# Nanobody swaps against a DUF4375 domain-containing protein

The target is a DUF4375 domain-containing protein from Nitrobacteraceae.

Target sequence: MHGRHRRNDPRHPGRGHLPGRHQAGHRPRTDPMKEPAMADAPSKPSWKDLAEFDLSDPESALALVEHFHGEWYNGGFSQLFANWNRADIVLIPEALRIVGAPEAAPVVEAAIALFPDDQDDWRDIALKAMLDPASPLGNKLWDLNGSLGDLEDVIQQAAEAFELKLSEDEDL

Starting nanobody, numbered sequentially rather than by an antibody scheme: EVQLVESGGGLVQAGGSLRLSCVASGIIIRNKNMAWYRQPPGNERDWVATIWLDLTGYADSVKGRFTVSRDNAKNTLYLQMNSLEPEDTATYYCWDPPKNIWGQGTLVTVSS

Predicted starting complex, target first:
């Protein structure tokens, strides 16, 4: 059980330089405005309370994809990894496959692969990358934001189609 | 559509202060990862500052002189720039990292 709170904790990393030159020339897309920023509304439940995602349950897989998209849309991979437990993050690729967006799974797997596999808590590492985006990790997460942005419509359409299918299956 | 509109730039003497504003529309900036960048004349854009929740990060060249903040009610990001130096001369941009969207910027000129 990992109940650490990262939001609102006063952490002040001491440096940063984002070499967004590569990313700054890339204007991917008008983002869909379907989901407002989900980050840190008062009384927002902790995502680690949702670490009991059960991917054998299709509604749970859909919920994970929707929460992932909302968090990523709000602040990118660095914010996702700074705000979520590893246990939830590592489920995202398979949830994307279940929901019908398998093209996006390798991008999330590439982001996961940037983090040490011998640590249970990535949040401080991700926070440093977010508050120092010029770091090597910050740059790599930035490139992956671009890759996922190119697939955002695919993810959204897959989730909508999956949700419709689930609602039809629940009719009496 | 997401739009970011920077303002508050101008001509200022070295040692002076300016406060830049970035008004966002099409997104809600509460609790978003938001940043300031600058592009010195004839150079590439450089990161200046990032804010997420109540946490901030600054480039070494501006640390202690610049402060990033926001007003969630006005959906506006700020950059307070103190003790300005000629090397701070640049066009300043606010930026939403996951969408790689830039405004037109606001020019800051610091004269000796």
């Amino acid at each position: 059980m990992h109940g650490r709170h990262r939001r609102n904790d006063p952490r002040h990393p001491g440096r940063g330089h984002l070499p967004g030159r590569h990313q700054a020339g890339h204007r991917p897309r008008t983002d869909p405005m379907k989901e407002p920023a989900m980050a840190d509304a008062p009384s927002k439940p902790s995502w680690k309370d949702l670490a009991e995602f059960d991917l054998s349950d299709p509604e749970s897989a859909l919920a994970l994809v929707e929460h992932f998209h909302g968090e990523w849309y709000n602040g990118g991979f660095s914010q996702l990894f700074a705000n979520w437990n590893r246990a939830d993050i590592v489920l995202i690729p398979e949830a994307l496959r279940i929901v019908g967006a398998p093209e996006a799974a390798p991008v999330v797997e590439a982001a996961i692969a940037l983090f040490p596999d011998d640590q249970d808590d990535w949040r401080d590492i991700a926070l440093k990358a977010m508050l120092d985006p010029a770091s090597p990790l910050g740059n790599k997460l930035w490139d992956l934001n671009g890759s996922l942005g190119d697939l955002e419509d695919v993810i959204q359409q897959a989730a909508e189609a999956f949700e419709l299918k689930l609602s039809e299956d629940e009719d009496l | 559509e997401v739009q970011l509109v920077e303002s508050g730039g101008g001509l200022v003497q070295a040692g002076g202060s300016l406060r830049l504003s970035c008004v966002a529309s099409g997104i809600i900036i509460r609790n978003k990862n938001m940043a300031w960048y600058r592009q010195p004349p004839g150079n590439e854009r450089d990161w200046v500052a990032t804010i997420w929740l109540d946490l901030t990060g600054y480039a070494d060249s501006v640390k202690g002189r610049f402060t990033v903040s926001r007003d969630n009610a006005k959906n506006t990001l700020y950059l307070q720039m103190n003790s300005l130096e000629p090397e701070d001369t640049a066009t300043y941009y606010c930026w939403d990292p996951p969408k790689n969207i830039w405004g037109q910027g606001t020019l800051v000129t610091v004269s000796s």

Every structure and binding outcome here comes from computation, and none has been measured.

## CDR1 and the flanks of CDR2

Round 1. After N33D+Y58D, the binder is predicted to hold the target far more loosely than the starting design does. No reliable bound structure emerges. Binder Asn33 had hydrogen-bonded to the backbone of target Gly75 and rested against Met130, while binder Tyr58 had no steady partner. Burying a charge beside methionine may be costly, although the swaps are not tested separately.

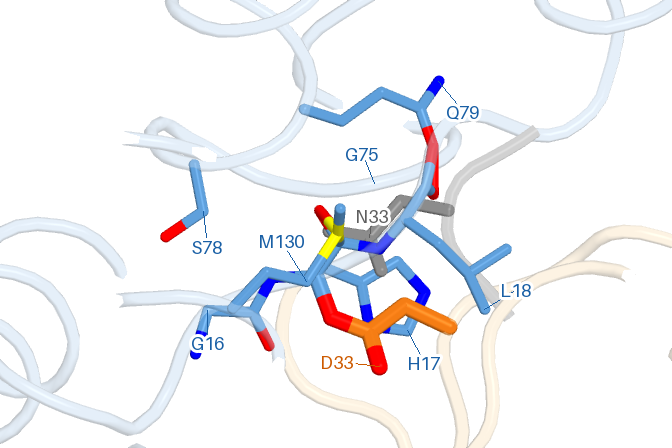
N33D near target Gly75, Gln79 and Met130, with the old side chain gray, the new one orange and target residues blue. These views use one predicted model apiece and draw its polar contacts as dashes; the description keeps to bonds found in a majority of the models.

Round 2. The computed verdict on I27V+Y58W+A59I is reduced binding. None of these binder positions had a steady contact, and afterward only Trp58 grazes the target, at Leu131. The binder shifts its position, but the contacts do not explain the loss.

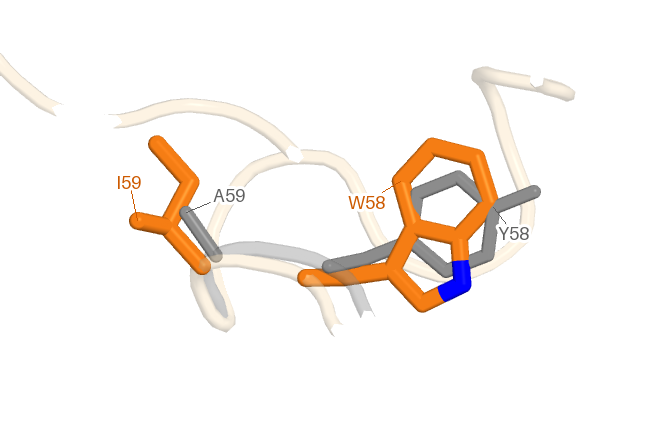
Y58W+A59I, with no target residue close enough to be drawn.

Round 3. Per the model, T56R+A59I probably impairs recognition of the target. Binder Arg56 only brushes target Leu131, as threonine did, and Ile59 stays out of contact. The binder docks differently, for no reason evident in these contacts.

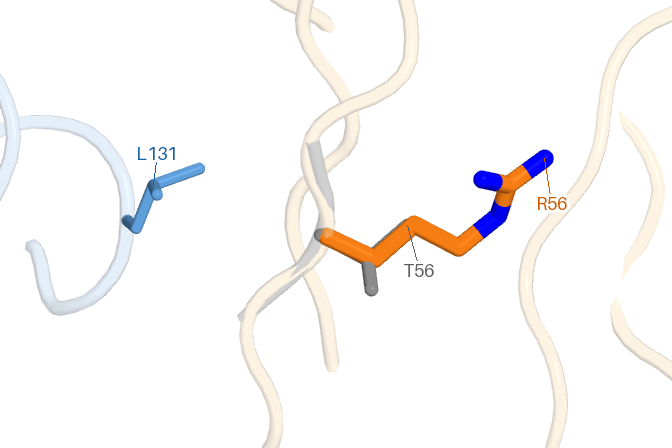
T56R beside target Leu131.

Round 4. After N31Y+A59Y, the binder is expected to grip more loosely than the starting design. Binder Asn31 had skimmed target Asn74 and Gln79; Tyr31 hydrogen-bonds to Gln79 through its backbone, and Tyr59 finds no partner. In the shifted complex, binder Lys99 gains a salt bridge to target Glu152, while binder Asn100 leaves target Trp142. New polar contacts evidently do not guarantee a better prediction.

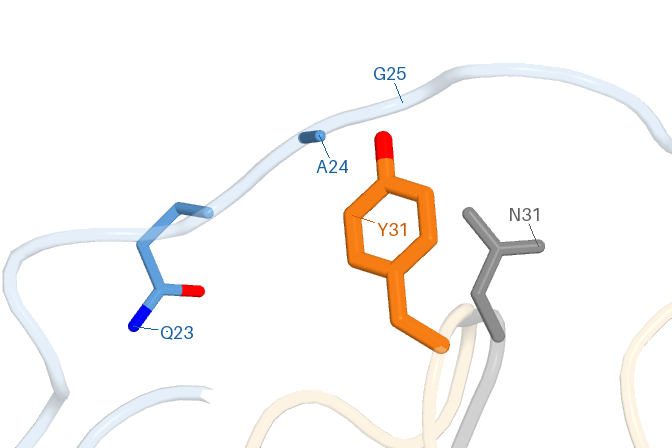
N31Y near target Gln23, Ala24 and Gly25.

Round 5. The predicted verdict on L53E+G57F+I101V is greatly reduced binding. The model cannot place this binder with confidence. Binder Leu53 and Ile101 had no steady contacts, and Gly57 lay just within reach of target Leu131. A phenyl ring may not fit where glycine sat, but the added charge could also contribute.

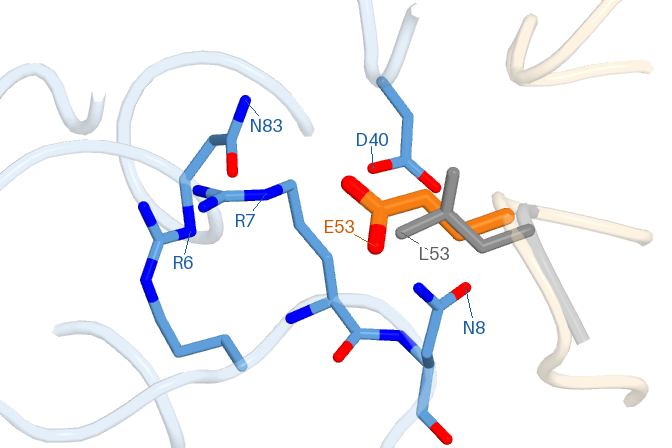
L53E near target Arg6, Arg7, Asn8, Asp40 and Asn83.

## The faces around target Leu127 and Gln79

Round 6. Per the model, W52V+L55D probably impairs recognition severely. No convincing complex forms. Binder Trp52 had hydrogen-bonded to target Gln79 and lain against Ala82, Asn83, Leu127 and Met130, while binder Leu55 covered target Leu127 and Leu131. Valine offers much less surface and aspartate brings charge to a greasy patch, so both plausibly erode the hydrophobic contact. The starting design remains the working design.

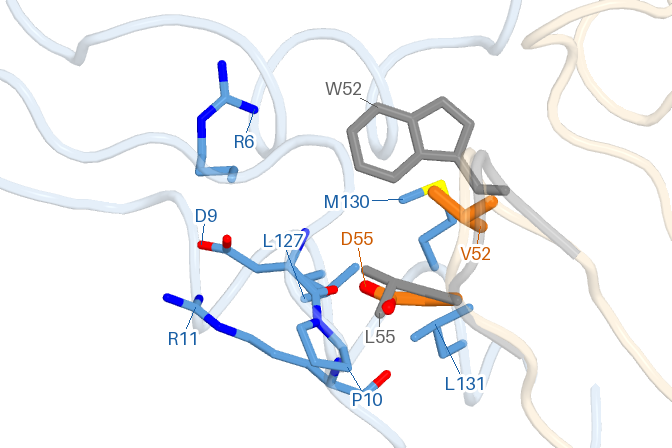
W52V+L55D with target residues including Leu127, Met130 and Leu131.

Round 7. After G26A+N31D, the binder is predicted to hold on more tightly than the working design. Both swaps are carried forward. Binder position 26 stays out of contact, but position 31 goes from skimming target Asn74 and Gln79 to hydrogen-bonding with them through its backbone. The accompanying shift brings binder Trp52 and Leu55 onto target Pro45. Since the new bonds use the main chain, the gain may reflect a better-seated CDR1 loop, to which either swap could contribute.

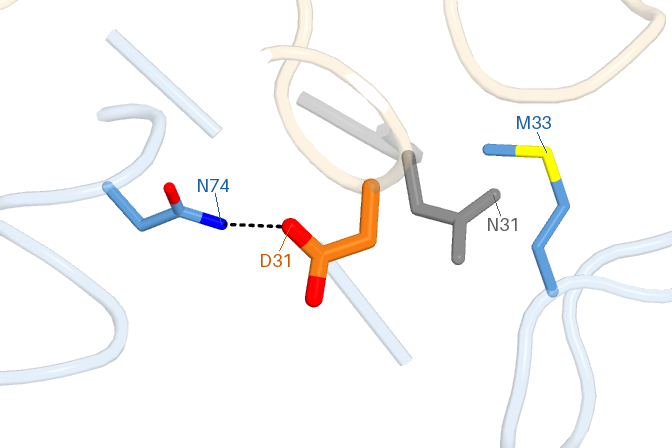
N31D beside target Met33 and Asn74.

Round 8. The modelled verdict on L53D+L55E is sharply reduced binding. The variant has no dependable docking position. In the working design, both binder leucines touch target Pro45, and Leu55 also covers Leu127 and Leu131. Carboxylates prefer water to such nonpolar neighbors, which probably disfavors burying this part of CDR2.

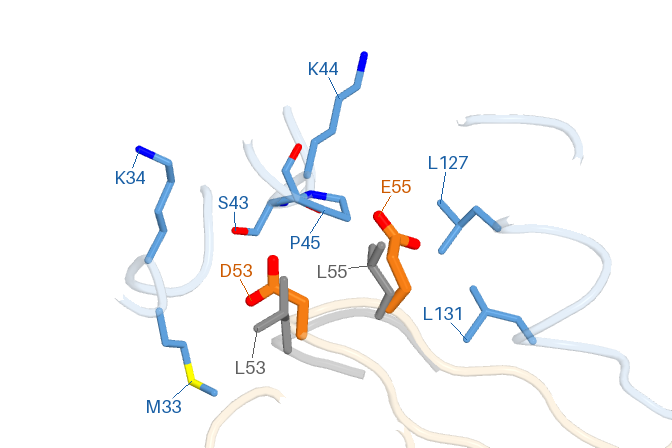
L53D+L55E near target Pro45, Leu127 and Leu131.

Round 9. Per the model, N33V+W52Y+N100D probably enhances recognition. All three swaps join the working design. Binder Val33 gives up asparagine's side-chain hydrogen bonds, but nestles against target Gly75 and Met130 and keeps the backbone bond to Gln79. Binder Tyr52 still covers target Gln79, Leu127 and Met130, and hydrogen-bonds to Asn83 where tryptophan bonded to Gln79.

A small hydrophobe and an aromatic ring with a polar tip seem well matched to this mixed surface, though neither is tested alone. The gain comes despite apparent costs: binder Asp100 leaves target Trp142 and sits near the like-charged Asp9, and binder Leu55 slips off target Pro45.

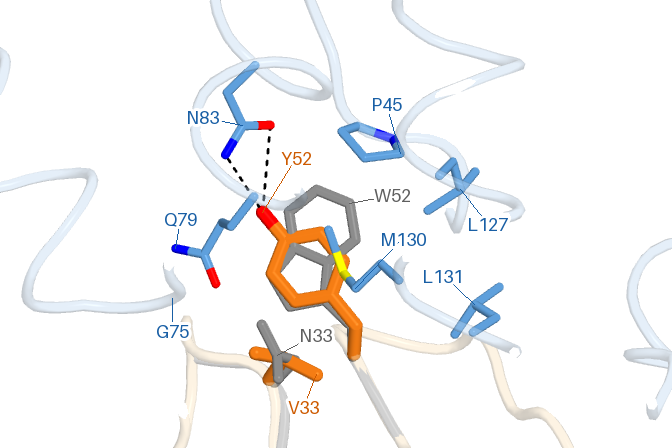
N33V+W52Y among target Gly75, Gln79, Asn83, Leu127 and Met130.

## The rim of the interface and the Asn74 loop contact

Round 10. After D54P+D100N, the modelled hold is looser than that of the working design. Binder Asn100 removes the like-charge pairing and lightly touches target Asp9 and Trp142. Binder position 54, however, trades its contact with target Ser43 for a glancing one with Pro42, and binder Leu53 loses target Pro45. Proline may distort CDR2 enough to outweigh any electrostatic relief.

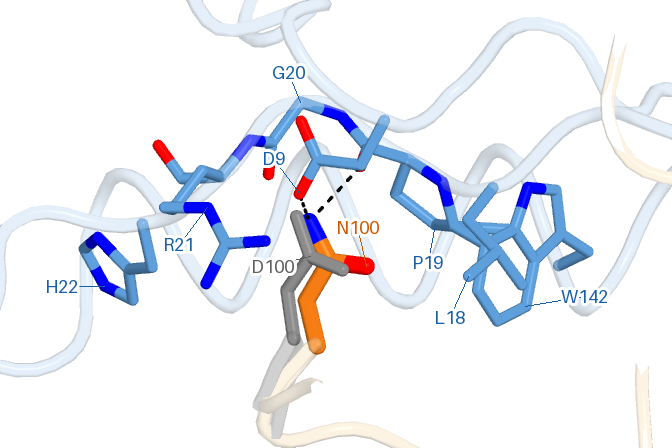
D100N near target Asp9, Arg21 and Trp142.

Round 11. The computed verdict on K32N+T50K+L53F is much weaker binding. No trustworthy complex is obtained. Binder Lys32 had lain along target Asn74 and hydrogen-bonded to its backbone, while binder Thr50 and Leu53 touched target Leu131 and Pro45, respectively. Asparagine may be too short to replace the lysine, and a long charged chain at position 50 probably suits Leu131 poorly.

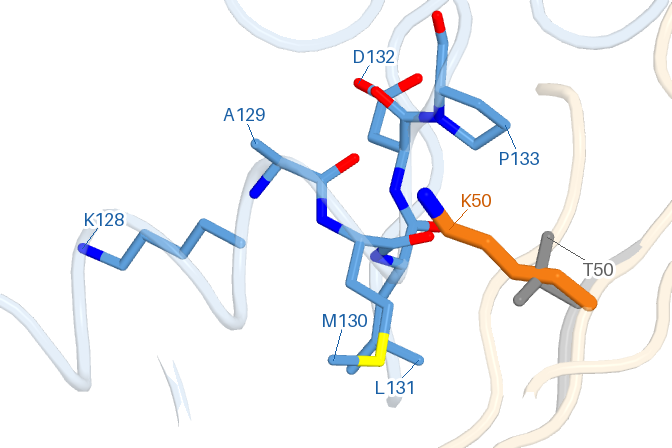
T50K near target Met130, Leu131, Asp132 and Pro133.

Round 12. Per the model, D31S+A59L+I101R probably damages recognition badly. The binder's placement becomes uncertain. Binder Asp31 had made backbone bonds to target Asn74 and Gln79, Ala59 had no steady partner, and Ile101 grazed target Arg4. Arginine at 101 could repel Arg4, or serine could unsettle CDR1. Every tested replacement of Ala59 also belongs to a poorer variant, though its contacts suggest no cause.

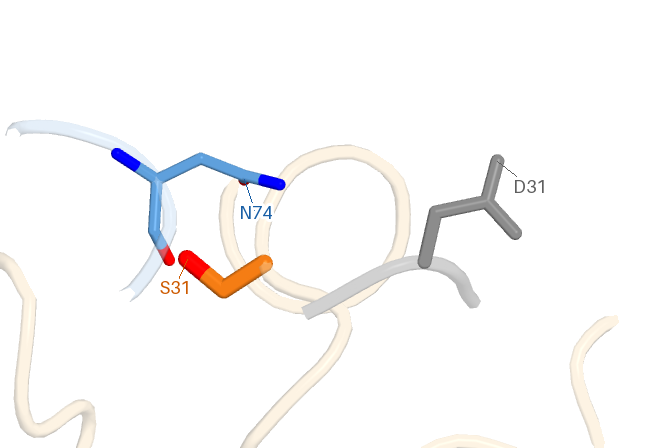
D31S beside target Asn74.

## The Met130–Leu131 patch and the Trp72–Gly76 stretch

Round 13. After V33W+L55A, the binder is expected to hold on more loosely than the working design. Binder Trp33 retains valine's contacts, reaches target Pro133 and hydrogen-bonds to the Gly75 backbone. Binder Ala55 keeps target Leu131 but loses Ser43 and Leu127, and binder Leu53 comes off target Pro45. The broader contact at 33 apparently fails to repay the shortening at 55, or the bulky ring itself displaces the binder.

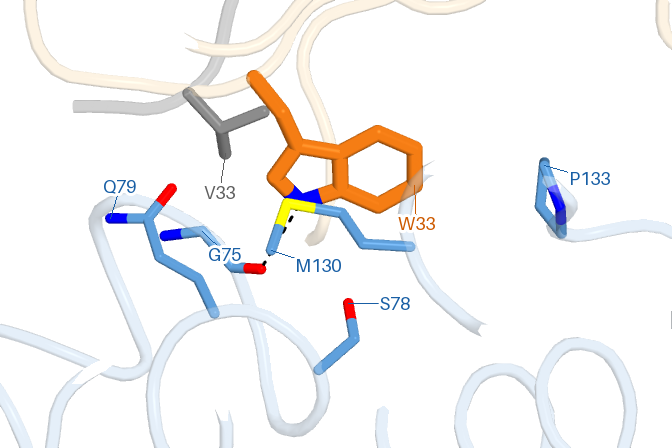
V33W among target Gly75, Ser78, Gln79, Met130 and Pro133.

Round 14. The predicted verdict on K32T+G57Y+P98K is a large loss of binding. The model settles on no credible arrangement. Binder Pro98 had fitted against target Trp72, Gly75, Gly76 and Asn145, a backbone-rich surface that likely suits a compact, rigid ring better than lysine. The variant also shortens binder residue 32, which bonded to target Asn74, and again puts an aromatic ring at binder position 57, near target Leu131.

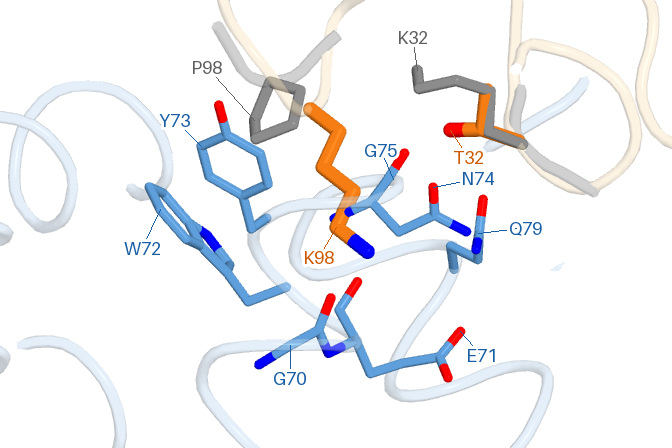
K32T+P98K along target Trp72, Tyr73, Asn74 and Gly75.

Round 15. Per the model, K32T+D54V+L55S probably weakens recognition greatly. Binder Thr32 keeps the hydrogen bond to the target Asn74 backbone but no longer lies against that residue. Binder Val54 loses target Ser43, and Ser55 retains only target Leu131. As the complex shifts, binder Val33, Leu53 and Pro98 lose their links to target Gln79, Pro45 and Trp72, respectively. The surviving bond at 32 seems insufficient when so much packing disappears.

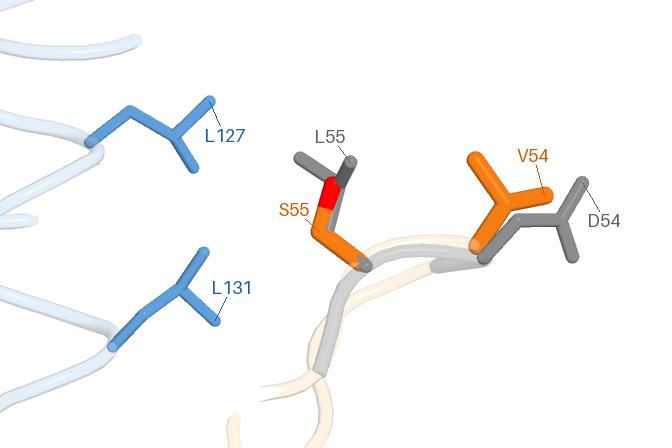
D54V+L55S with target Leu127 and Leu131.

Round 16. After D31N+K32S+P98L, the predicted hold is far looser than that of the working design. No well-defined complex results. Binder residues 31 and 32 had both bonded to target Asn74, and binder Pro98 sat against nearby Trp72, Gly75 and Gly76. Leucine is nonpolar but lacks proline's shape and rigidity, and serine lacks lysine's reach, so either could disturb this area.

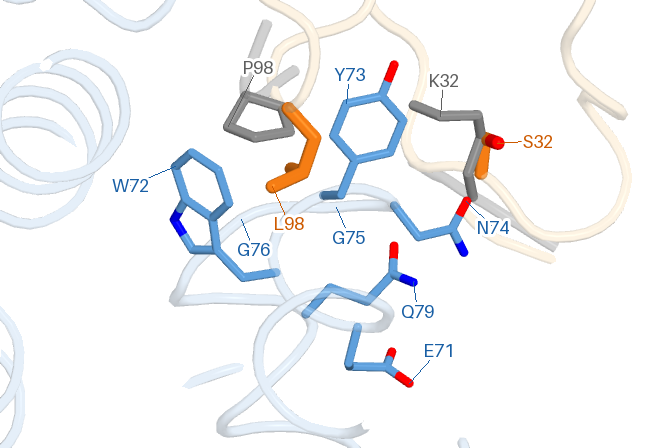
K32S+P98L near target Trp72, Tyr73, Asn74, Gly75 and Gly76.

Round 17. The modelled verdict on D31E+D54F+Y58F is reduced binding. Binder Glu31 keeps the backbone bond to target Asn74 but loses the one to Gln79. Binder Phe54 drops the contact with target Ser43, and position 58 remains unengaged. Neither new phenylalanine finds a partner, so the added hydrophobicity probably offers nothing to offset these losses.

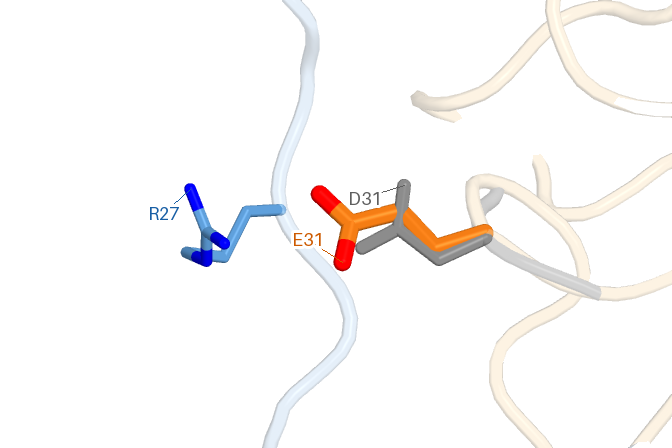
D31E near target Arg27.

## CDR3 at target Trp142

Round 18. Per the model, L53D+W95F probably enhances recognition. Both swaps are kept. Binder Phe95 rests on target Trp142 as tryptophan did, and the smaller ring may fit more comfortably. Binder Asp53 leaves target Pro45, and binder Asp31 loses its backbone bond to target Asn74 as the complex shifts, so the contacts do not clearly explain the gain. Tolerance of Asp53 here suggests that L55E was the more harmful swap in round 8, although the background differs.

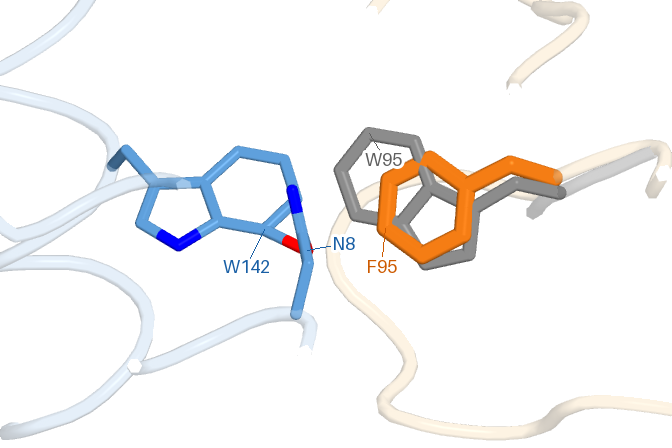
W95F near target Asn8 and Trp142.

## The overall design

The round 18 variant is the best overall, with a confidently modelled interface and far better predicted binding than the start. It carries G26A+N31D+N33V+W52Y+L53D+W95F+N100D.

Final sequence: EVQLVESGGGLVQAGGSLRLSCVASAIIIRDKVMAWYRQPPGNERDWVATIYDDLTGYADSVKGRFTVSRDNAKNTLYLQMNSLEPEDTATYYCFDPPKDIWGQGTLVTVSS

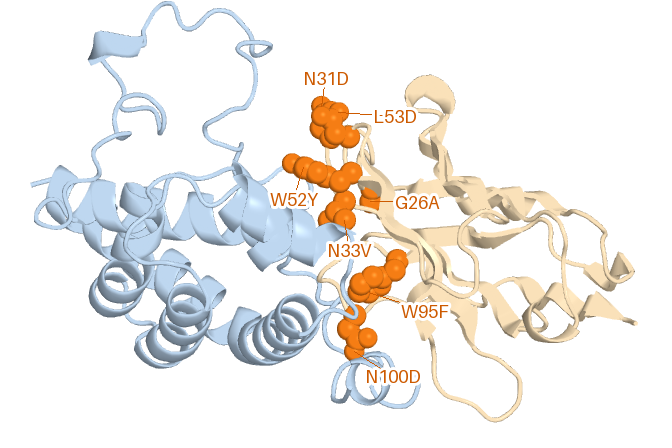
The whole final complex, with the target pale blue, the binder pale orange and side chains that differ from the start as orange spheres.

## What the target wants from a binder

Because swaps were always combined, preferences at single positions are inferences. Over target Leu127, Met130 and Leu131, the predictions favor well-fitted, uncharged side chains: binder Val33, Thr50 and Leu55, plus Tyr52, whose hydroxyl can reach target Asn83. Binder framework Trp47 extends this cover across target Leu131, Asp132 and Pro133.

Along target Trp72 to Gly76, they favor a compact binder Pro98 and long hydrogen-bond donors, with binder Lys32 and Lys99 reaching the backbones of target Asn74 and Tyr73, respectively. Target Trp142 takes aromatic partners, binder Phe95 and framework Tyr37. Aspartate is accommodated at the binder's peripheral positions 31, 53 and 100.

The predictions disfavor variants that put charge at binder positions 33, 50 or 55, shorten Lys32 or Leu55, shrink residue 52 to valine, replace Pro98, or enlarge Gly57 or Ala59. Extra bulk without a partner brings no evident benefit, and a new hydrogen bond or salt bridge seems worth less than keeping the central packing intact.